The binder covered a largely hydrophobic surface of cutinase, made of a β-strand and the helices on either side of it. In the starting design, a 64-residue minibinder, one strand paired with that target strand, while the binder's helices and loops lay against the neighbouring helices and reached charged side chains at the rim. Every structure and binding outcome described here was computed, and none was measured.

Target sequence: MKACVFLLAASTALAAPLESVGMALRSDLGSFPLAELEEYYKTAYSIKPSNVDSLHPTISKRQYSGDTFNQLTDGTPCRKVTLIYARGTTQDGNVGDAASEGPTFFNALAARIGASNLAVQGVDYAANIFGFLAGGDAAGSTTMANLVSRAASQCPNTKIVLSGYSQGGQLVHNAAAKLTTALINRISADL

Starting binder sequence: MNLIIVELGVFSPDYEEWKRDLESNGNIKVFEVDDGDGEPFRLTEDDLDSDAMQEVFDVIESAE

This is the structural model for those sequences.
Amino acid sequence: MKACVFLLAASTALAAPLESVGMALRSDLGSFPLAELEEYYKTAYSIKPSNVDSLHPTISKRQYSGDTFNQLTDGTPCRKVTLIYARGTTQDGNVGDAASEGPTFFNALAARIGASNLAVQGVDYAANIFGFLAGGDAAGSTTMANLVSRAASQCPNTKIVLSGYSQGGQLVHNAAAKLTTALINRISADL
Amino acid sequence: MNLIIVELGVFSPDYEEWKRDLESNGNIKVFEVDDGDGEPFRLTEDDLDSDAMQEVFDVIESAE
Repeated sequence: MKACVFLLAASTALAAPLESVGMALRSDLGSFPLAELEEYYKTAYSIKPSNVDSLHPTISKRQYSGDTFNQLTDGTPCRKVTLIYARGTTQDGNVGDAASEGPTFFNALAARIGASNLAVQGVDYAANIFGFLAGGDAAGSTTMANLVSRAASQCPNTKIVLSGYSQGGQLVHNAAAKLTTALINRISADL
Repeated sequence: MNLIIVELGVFSPDYEEWKRDLESNGNIKVFEVDDGDGEPFRLTEDDLDSDAMQEVFDVIESAE
């Protein structure tokens, strides 16, 4: 039931993913999108095209323009917010491509709170249909729970955001179930 | 320090009970951002401007 809803989580509003601030980095033709980016800036001062907000200054400040981010585990200093994210079935990297749901969310969050205040950690997992049908990849669910524990230990003052899309949402549910009451209370008691 | 859970799309028929159980800890907040109709969910610019997503950003931005 819930798994079927996440499997088919594709917006009908935008057949081409021309919608988000990630548009400039996701050309279906495989070409570099420089001309598209310049067109976006031109129309930002007149009339917005169907590629809304791609011409806003935030496009030039998108911090999450790739599909893989490891800011909890790669030596990035602790930031005010640590976002642990699981991508959906078949998405690339560990957070999905720049136009996918993860980077769309993180880039908007980074624009809101300041990019230097956000650390994003993707969950490395297979993200295949078998895991989706099983209610979320088991190894990925364990990895996600462990990353929460690591964030709390490594960065005691960070605010932890746990997020997911499609099968990644199943991982969130499973990871929350794996977190002990004592661990959750320890995170809360740091306030 | 808060644990904030943001589900992008509908994930569980037991969501309301699960959310209630988690939030009983006082410093855990659970959000679901979806279109509410059971259709495949995609995060769009309209979703980013929605009241639900703005509340998510407000909670994340607030100091704890």

Each design was made from the running best, initially the starting binder, and compared with it. All mutations were in the binder.

## Design 1: Leu22Ile and Phe41Met

Together, Leu22Ile and Phe41Met were predicted to diminish binding, and neither was kept. In the binder's first helix, isoleucine rested on target Ala176 as leucine had. Loop residue Phe41 had both packed against target Tyr165 and made a backbone hydrogen bond to it, whereas methionine only grazed Tyr165 and Glu101 of the target. Losing that aromatic contact was the likelier cause, although the mutations were not tested separately.

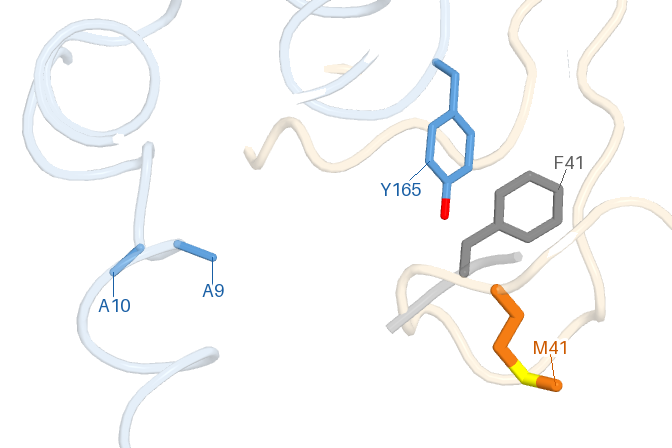
Phe41Met near target Tyr165, with the old side chain in gray, the new one in orange and target residues in blue. The close-ups each come from a single predicted structure, whose polar contacts are dashed; the text follows the consensus of the predictions, so the two can differ.

## Design 2: Asn2Asp

Asn2Asp left predicted binding about the same and was not adopted. Asn2, just before the binder's strand, had shared a backbone hydrogen bond with target Ile160. With aspartate, the binder shifted and made only faint contact there, suggesting that this bond at the end of the pairing mattered little.

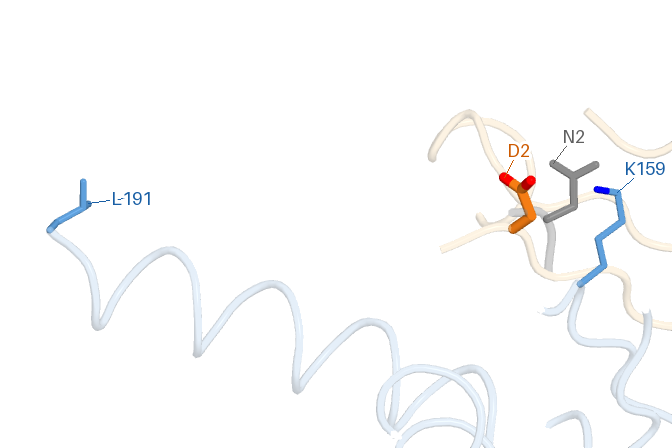
Asn2Asp, shown with target Lys159 and Leu191.

## Design 3: Leu3Trp

Leu3Trp was predicted to diminish binding, so leucine stayed. From the binder's strand, Leu3 had leaned on target Ile160, and tryptophan also reached target Val148 and Leu179. Elsewhere, new contacts formed, but binder Arg42 came close to the similarly charged target Lys48. That repulsion or the ring's bulk may have outweighed the added packing.

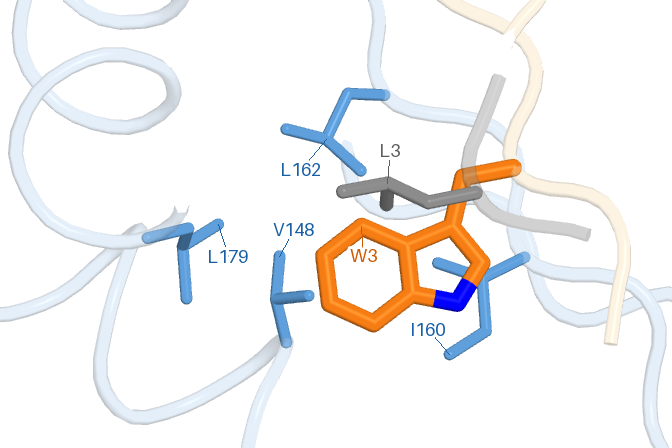
Leu3Trp among target Val148, Ile160, Leu162 and Leu179.

## Design 4: Leu3Asn and Asp58Ala

Combining Leu3Asn with Asp58Ala diminished predicted binding, and both were dropped. The polar asparagine scarcely met target Ile160, while alanine in the binder's third helix gave up Asp58's salt bridge to target Arg112. The binder also moved on the surface. Either the hydrophobic or the electrostatic loss could have been responsible.

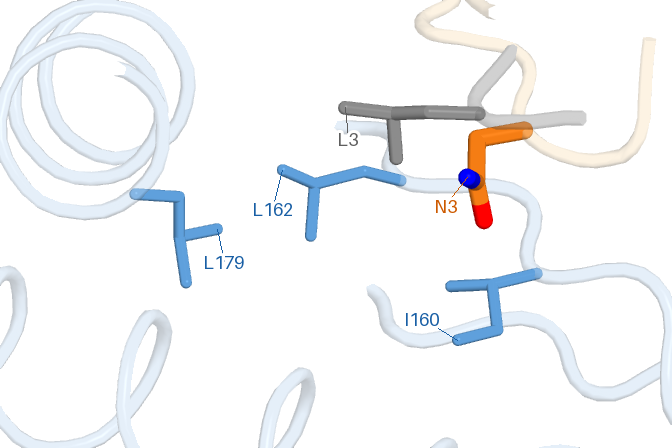
Leu3Asn beside target Ile160, Leu162 and Leu179.

## Design 5: Arg42Leu, Glu45Arg, Val59Trp and Glu64Tyr

The set of Arg42Leu, Glu45Arg, Val59Trp and Glu64Tyr was predicted to diminish binding greatly and was discarded. In an altered pose, binder Leu42 met target Lys48, and binder Tyr64 lay against target Lys80, Val81 and Ile113, where the old residues had made little contact. Binder Arg45 hardly engaged the target. Position 59 lost its backbone hydrogen bond to target Lys159, but the contacts did not explain so large a drop.

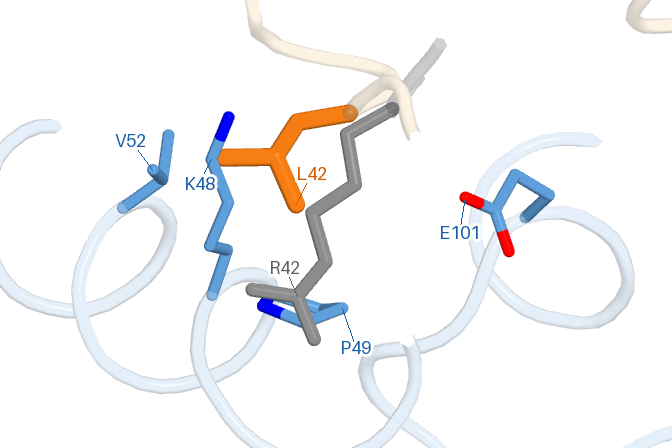
Arg42Leu near target Lys48, Pro49, Val52 and Glu101, with the old binder laid onto the new pose.

## Design 6: Glu7Asp

Shortening a strand side chain with Glu7Asp was predicted to diminish binding, leaving the running best unchanged. Glutamate had lain against target Gly169, whereas aspartate hydrogen-bonded to target His173 as the binder shifted. The new polar bond apparently did not repay the lost packing, perhaps because a carboxylate is costly to remove from water.

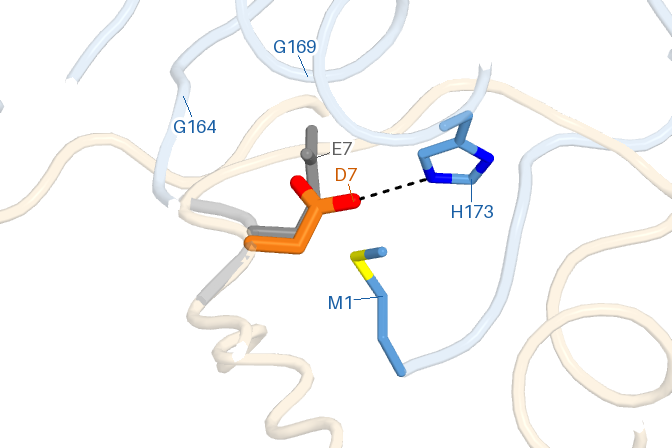
Glu7Asp near target Gly164, Gly169 and His173, with the old binder superimposed on the new pose.

## Design 7: Glu7Phe

Glu7Phe was predicted to boost binding, and this design became the running best. Phenylalanine kept the contact with target Gly169 and extended it to Val172 on the same helix. Binder Leu8 also gained target Tyr85, and binder Trp18 hydrogen-bonded to target His173. Glycine leaves an open patch on a helix, and a nonpolar ring probably covered it better than either acidic side chain.

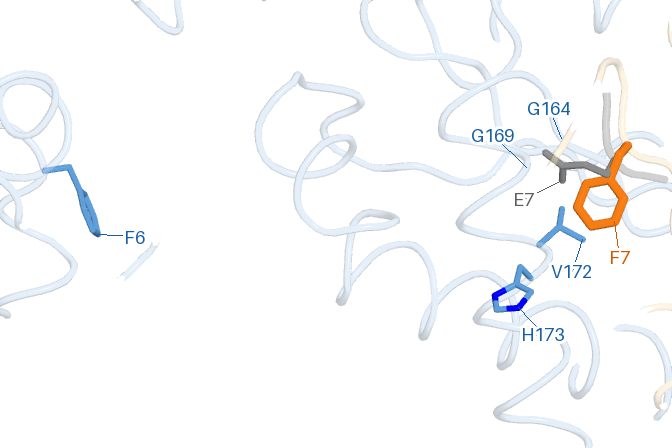
Glu7Phe with target Gly164, Gly169, Val172 and His173.

## Design 8: Asn2Asp, Phe7Pro, Phe11Asp and Leu43Phe

Predicted binding diminished with Asn2Asp, Phe7Pro, Phe11Asp and Leu43Phe, so the design was set aside. Binder Asp2 gained a salt bridge to target Lys159, and binder Phe43 kept leucine's partners, target Glu101, Thr104 and Phe105. However, Pro7 lost the packing against target Gly169 and Val172, and Asp11 abandoned target Gly169, Gln170 and His173. Two rings had thus left the same helix. Proline, which lacks a backbone NH, may also have distorted the strand, since binder Val6 lost its hydrogen bond to target Gly164.

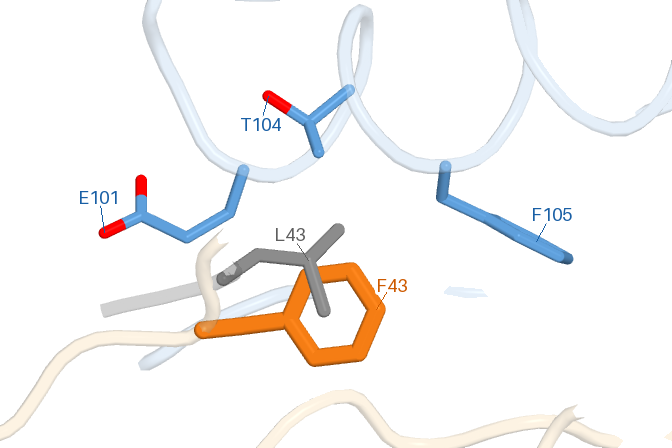
Leu43Phe beside target Glu101, Thr104 and Phe105.

## Design 9: Ile60Gln

Ile60Gln was predicted to diminish binding sharply and was rejected. From the binder's third helix, Ile60 had nestled among target Val81, Leu109 and Val161. The variant could not be placed reliably on the target, so its contacts were unknown. A polar amide would plausibly be a poor match for such a hydrophobic cluster.

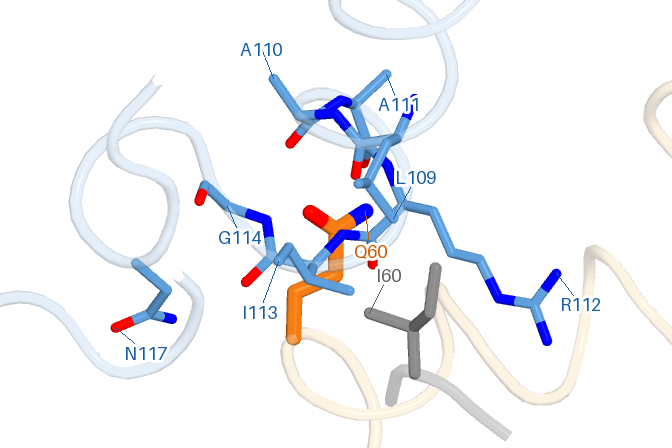
Ile60Gln near target Leu109, Arg112 and Ile113, with the variant laid onto the earlier design's pose.

## Design 10: Trp18Phe and Glu64Ile

Pairing Trp18Phe with Glu64Ile boosted predicted binding, and both entered the running best. Binder Phe18 still covered target His173 and Ala176, though without tryptophan's hydrogen bond. At the binder's end, Glu64 had only brushed target Lys159, whereas isoleucine settled against target Lys80 and Ile113. Added nonpolar contact may have compensated for the backbone hydrogen bonds to target Lys159 lost by binder Val59 and Ile60, but neither mutation could be credited alone.

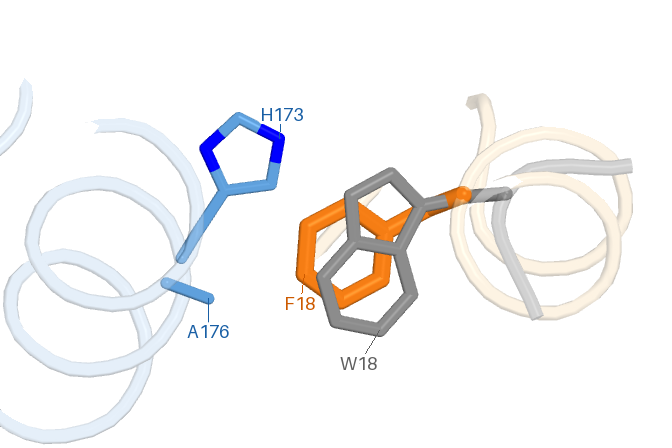
Trp18Phe next to target His173 and Ala176.

## Design 11: Phe11Pro

Phe11Pro made no clear difference to predicted binding and was not retained. Proline gave up this loop position's contacts with target Gly169, Gln170 and His173. New contacts, including a hydrogen bond from binder Asp14 to target His173, may have made up the difference, or the ring may have been dispensable while binder Phe7 covered that helix.

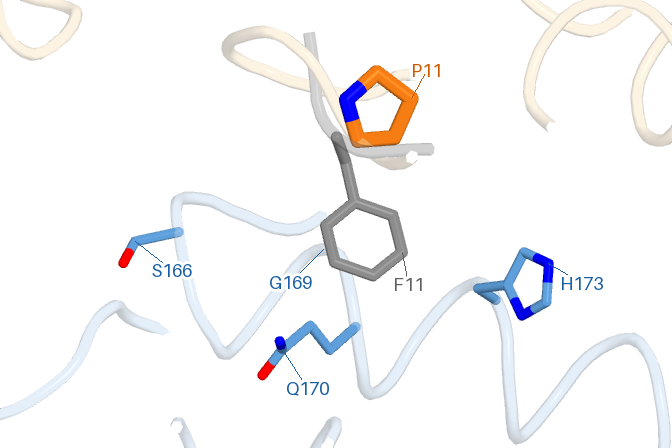
Phe11Pro with target Ser166, Gly169, Gln170 and His173.

## Design 12: Val6Leu and Phe41Val

Val6Leu and Phe41Val were jointly predicted to diminish binding and went no further. Binder Leu6 preserved valine's backbone hydrogen bonds and its contact with target Phe105, but Val41 lost the hydrogen bond and nearly all the packing with target Tyr165. The pose changed, and binder Leu8 came away from target Tyr85, Glu101 and Phe105. As in design 1, the loss of Phe41 was a suspect, although the longer Leu6 could also have displaced the strand.

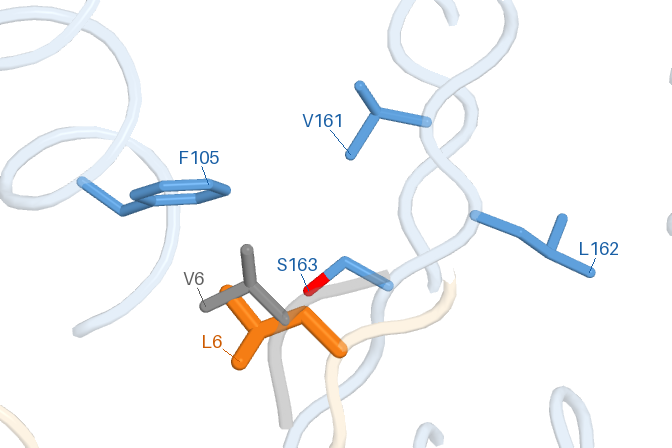
Val6Leu among target Phe105, Val161, Leu162 and Ser163.

## Design 13: Asn2Asp

Tried on the current running best, Asn2Asp was predicted to leave binding essentially unchanged, so asparagine remained. Aspartate kept the backbone hydrogen bond with target Ile160 and added packing and a salt bridge with target Lys159. Salt bridges at an interface's edge often yield little because water already stabilizes both charges, which may have applied here.

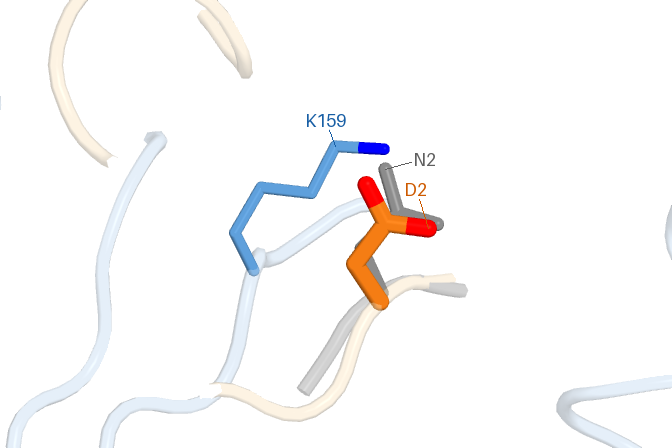
Asn2Asp beside target Lys159.

## Design 14: Met1Pro, Asn2Asp, Phe11Asp and Leu43Phe

The combination of Met1Pro, Asn2Asp, Phe11Asp and Leu43Phe was predicted to boost binding and became the running best. Binder Pro1 lost methionine's contact with target Ile160, Asp2 formed a salt bridge with target Lys159, and Asp11 only skimmed the helix that Phe11 had covered. Binder Phe43 kept leucine's partners while, in a shifted pose, binder Phe41 gained target Phe132 and Ser166.

No single mutation could be credited. Three had also appeared in design 8, which pointed to Phe7Pro as the liability there, although the designs differed in other ways too.

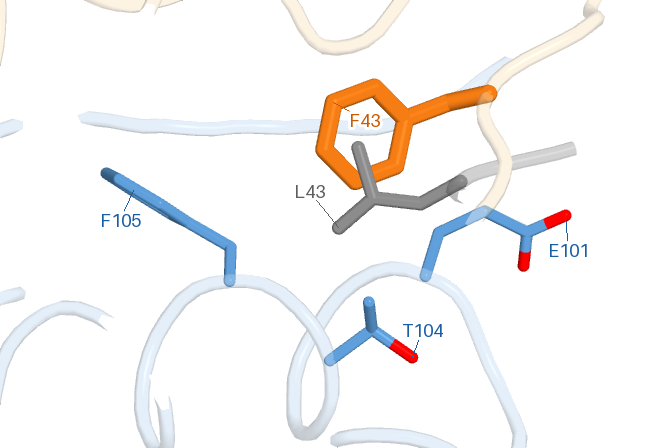
Leu43Phe near target Glu101, Thr104 and Phe105, with the old binder laid onto the new pose.

## Design 15: Leu8Ile

Leu8Ile was predicted to diminish binding and was not kept. Isoleucine held on to target Phe105 and Tyr165 and added a backbone hydrogen bond with target Ser166, but lost target Tyr85 and Glu101. As the binder moved, its Phe41 also left target Phe132 and Ser166. Isoleucine branches closer to the backbone than leucine does, so shape probably made the difference.

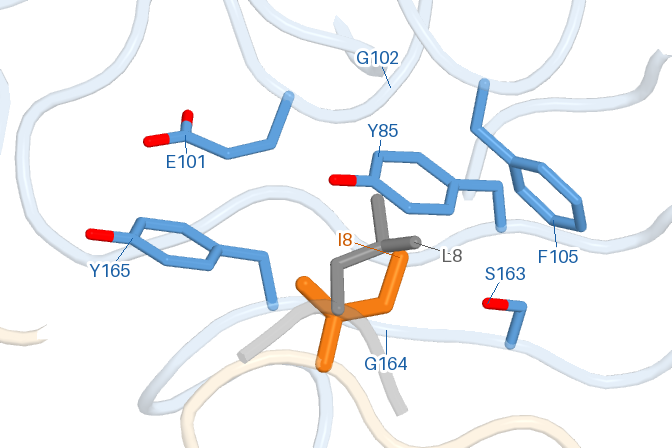
Leu8Ile among target Tyr85, Glu101, Phe105 and Tyr165.

## What the predictions favored

Design 14 was the best overall and was predicted to bind far better than the starting binder. It carried Met1Pro, Asn2Asp, Glu7Phe, Phe11Asp, Trp18Phe, Leu43Phe and Glu64Ile, and its interface was modelled with confidence.

Final binder sequence: PDLIIVFLGVDSPDYEEFKRDLESNGNIKVFEVDDGDGEPFRFTEDDLDSDAMQEVFDVIESAI

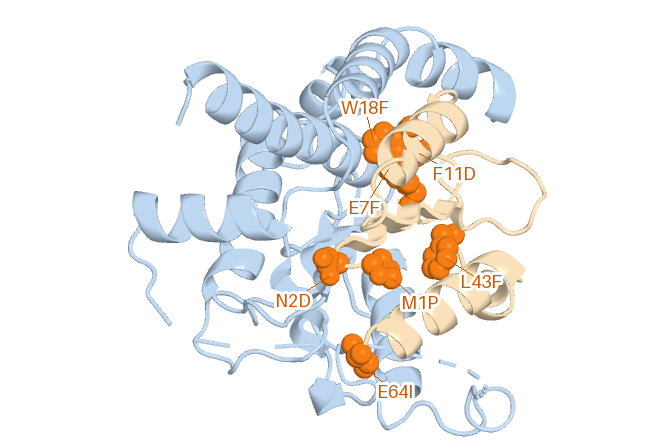
The whole final complex, with the target in pale blue, the binder in pale orange and side chains that differ from the start as orange spheres.

The predictions favored a binder strand paired with the target backbone from Ile160 to Gly164, with hydrophobic side chains on both sides. On one side, phenylalanine at binder position 7 covered target Gly169 and Val172, and binder Phe18 covered target His173 and Ala176. On the other, leucine at binder position 8 fitted among target Tyr85, Phe105 and Tyr165, and an aromatic ring at position 41 appeared useful against target Tyr165. Binder Phe43, Phe57, Ile60 and Ile64 continued the nonpolar surface along the target helix from Phe105 to Ile113, while the binder's acidic Asp58 and Glu61 paired with target Arg112.

Binder positions 2 and 11 tolerated change. The predictions disfavored polar glutamine at 60, acidic residues at 7, tryptophan at 3 and isoleucine at 8. Less certainly, because the evidence came from combined mutations, they argued against proline in the strand and against replacing Phe41. Overall, they favored well-fitted hydrophobic packing over simply adding bulk, a hydrogen bond or a salt bridge.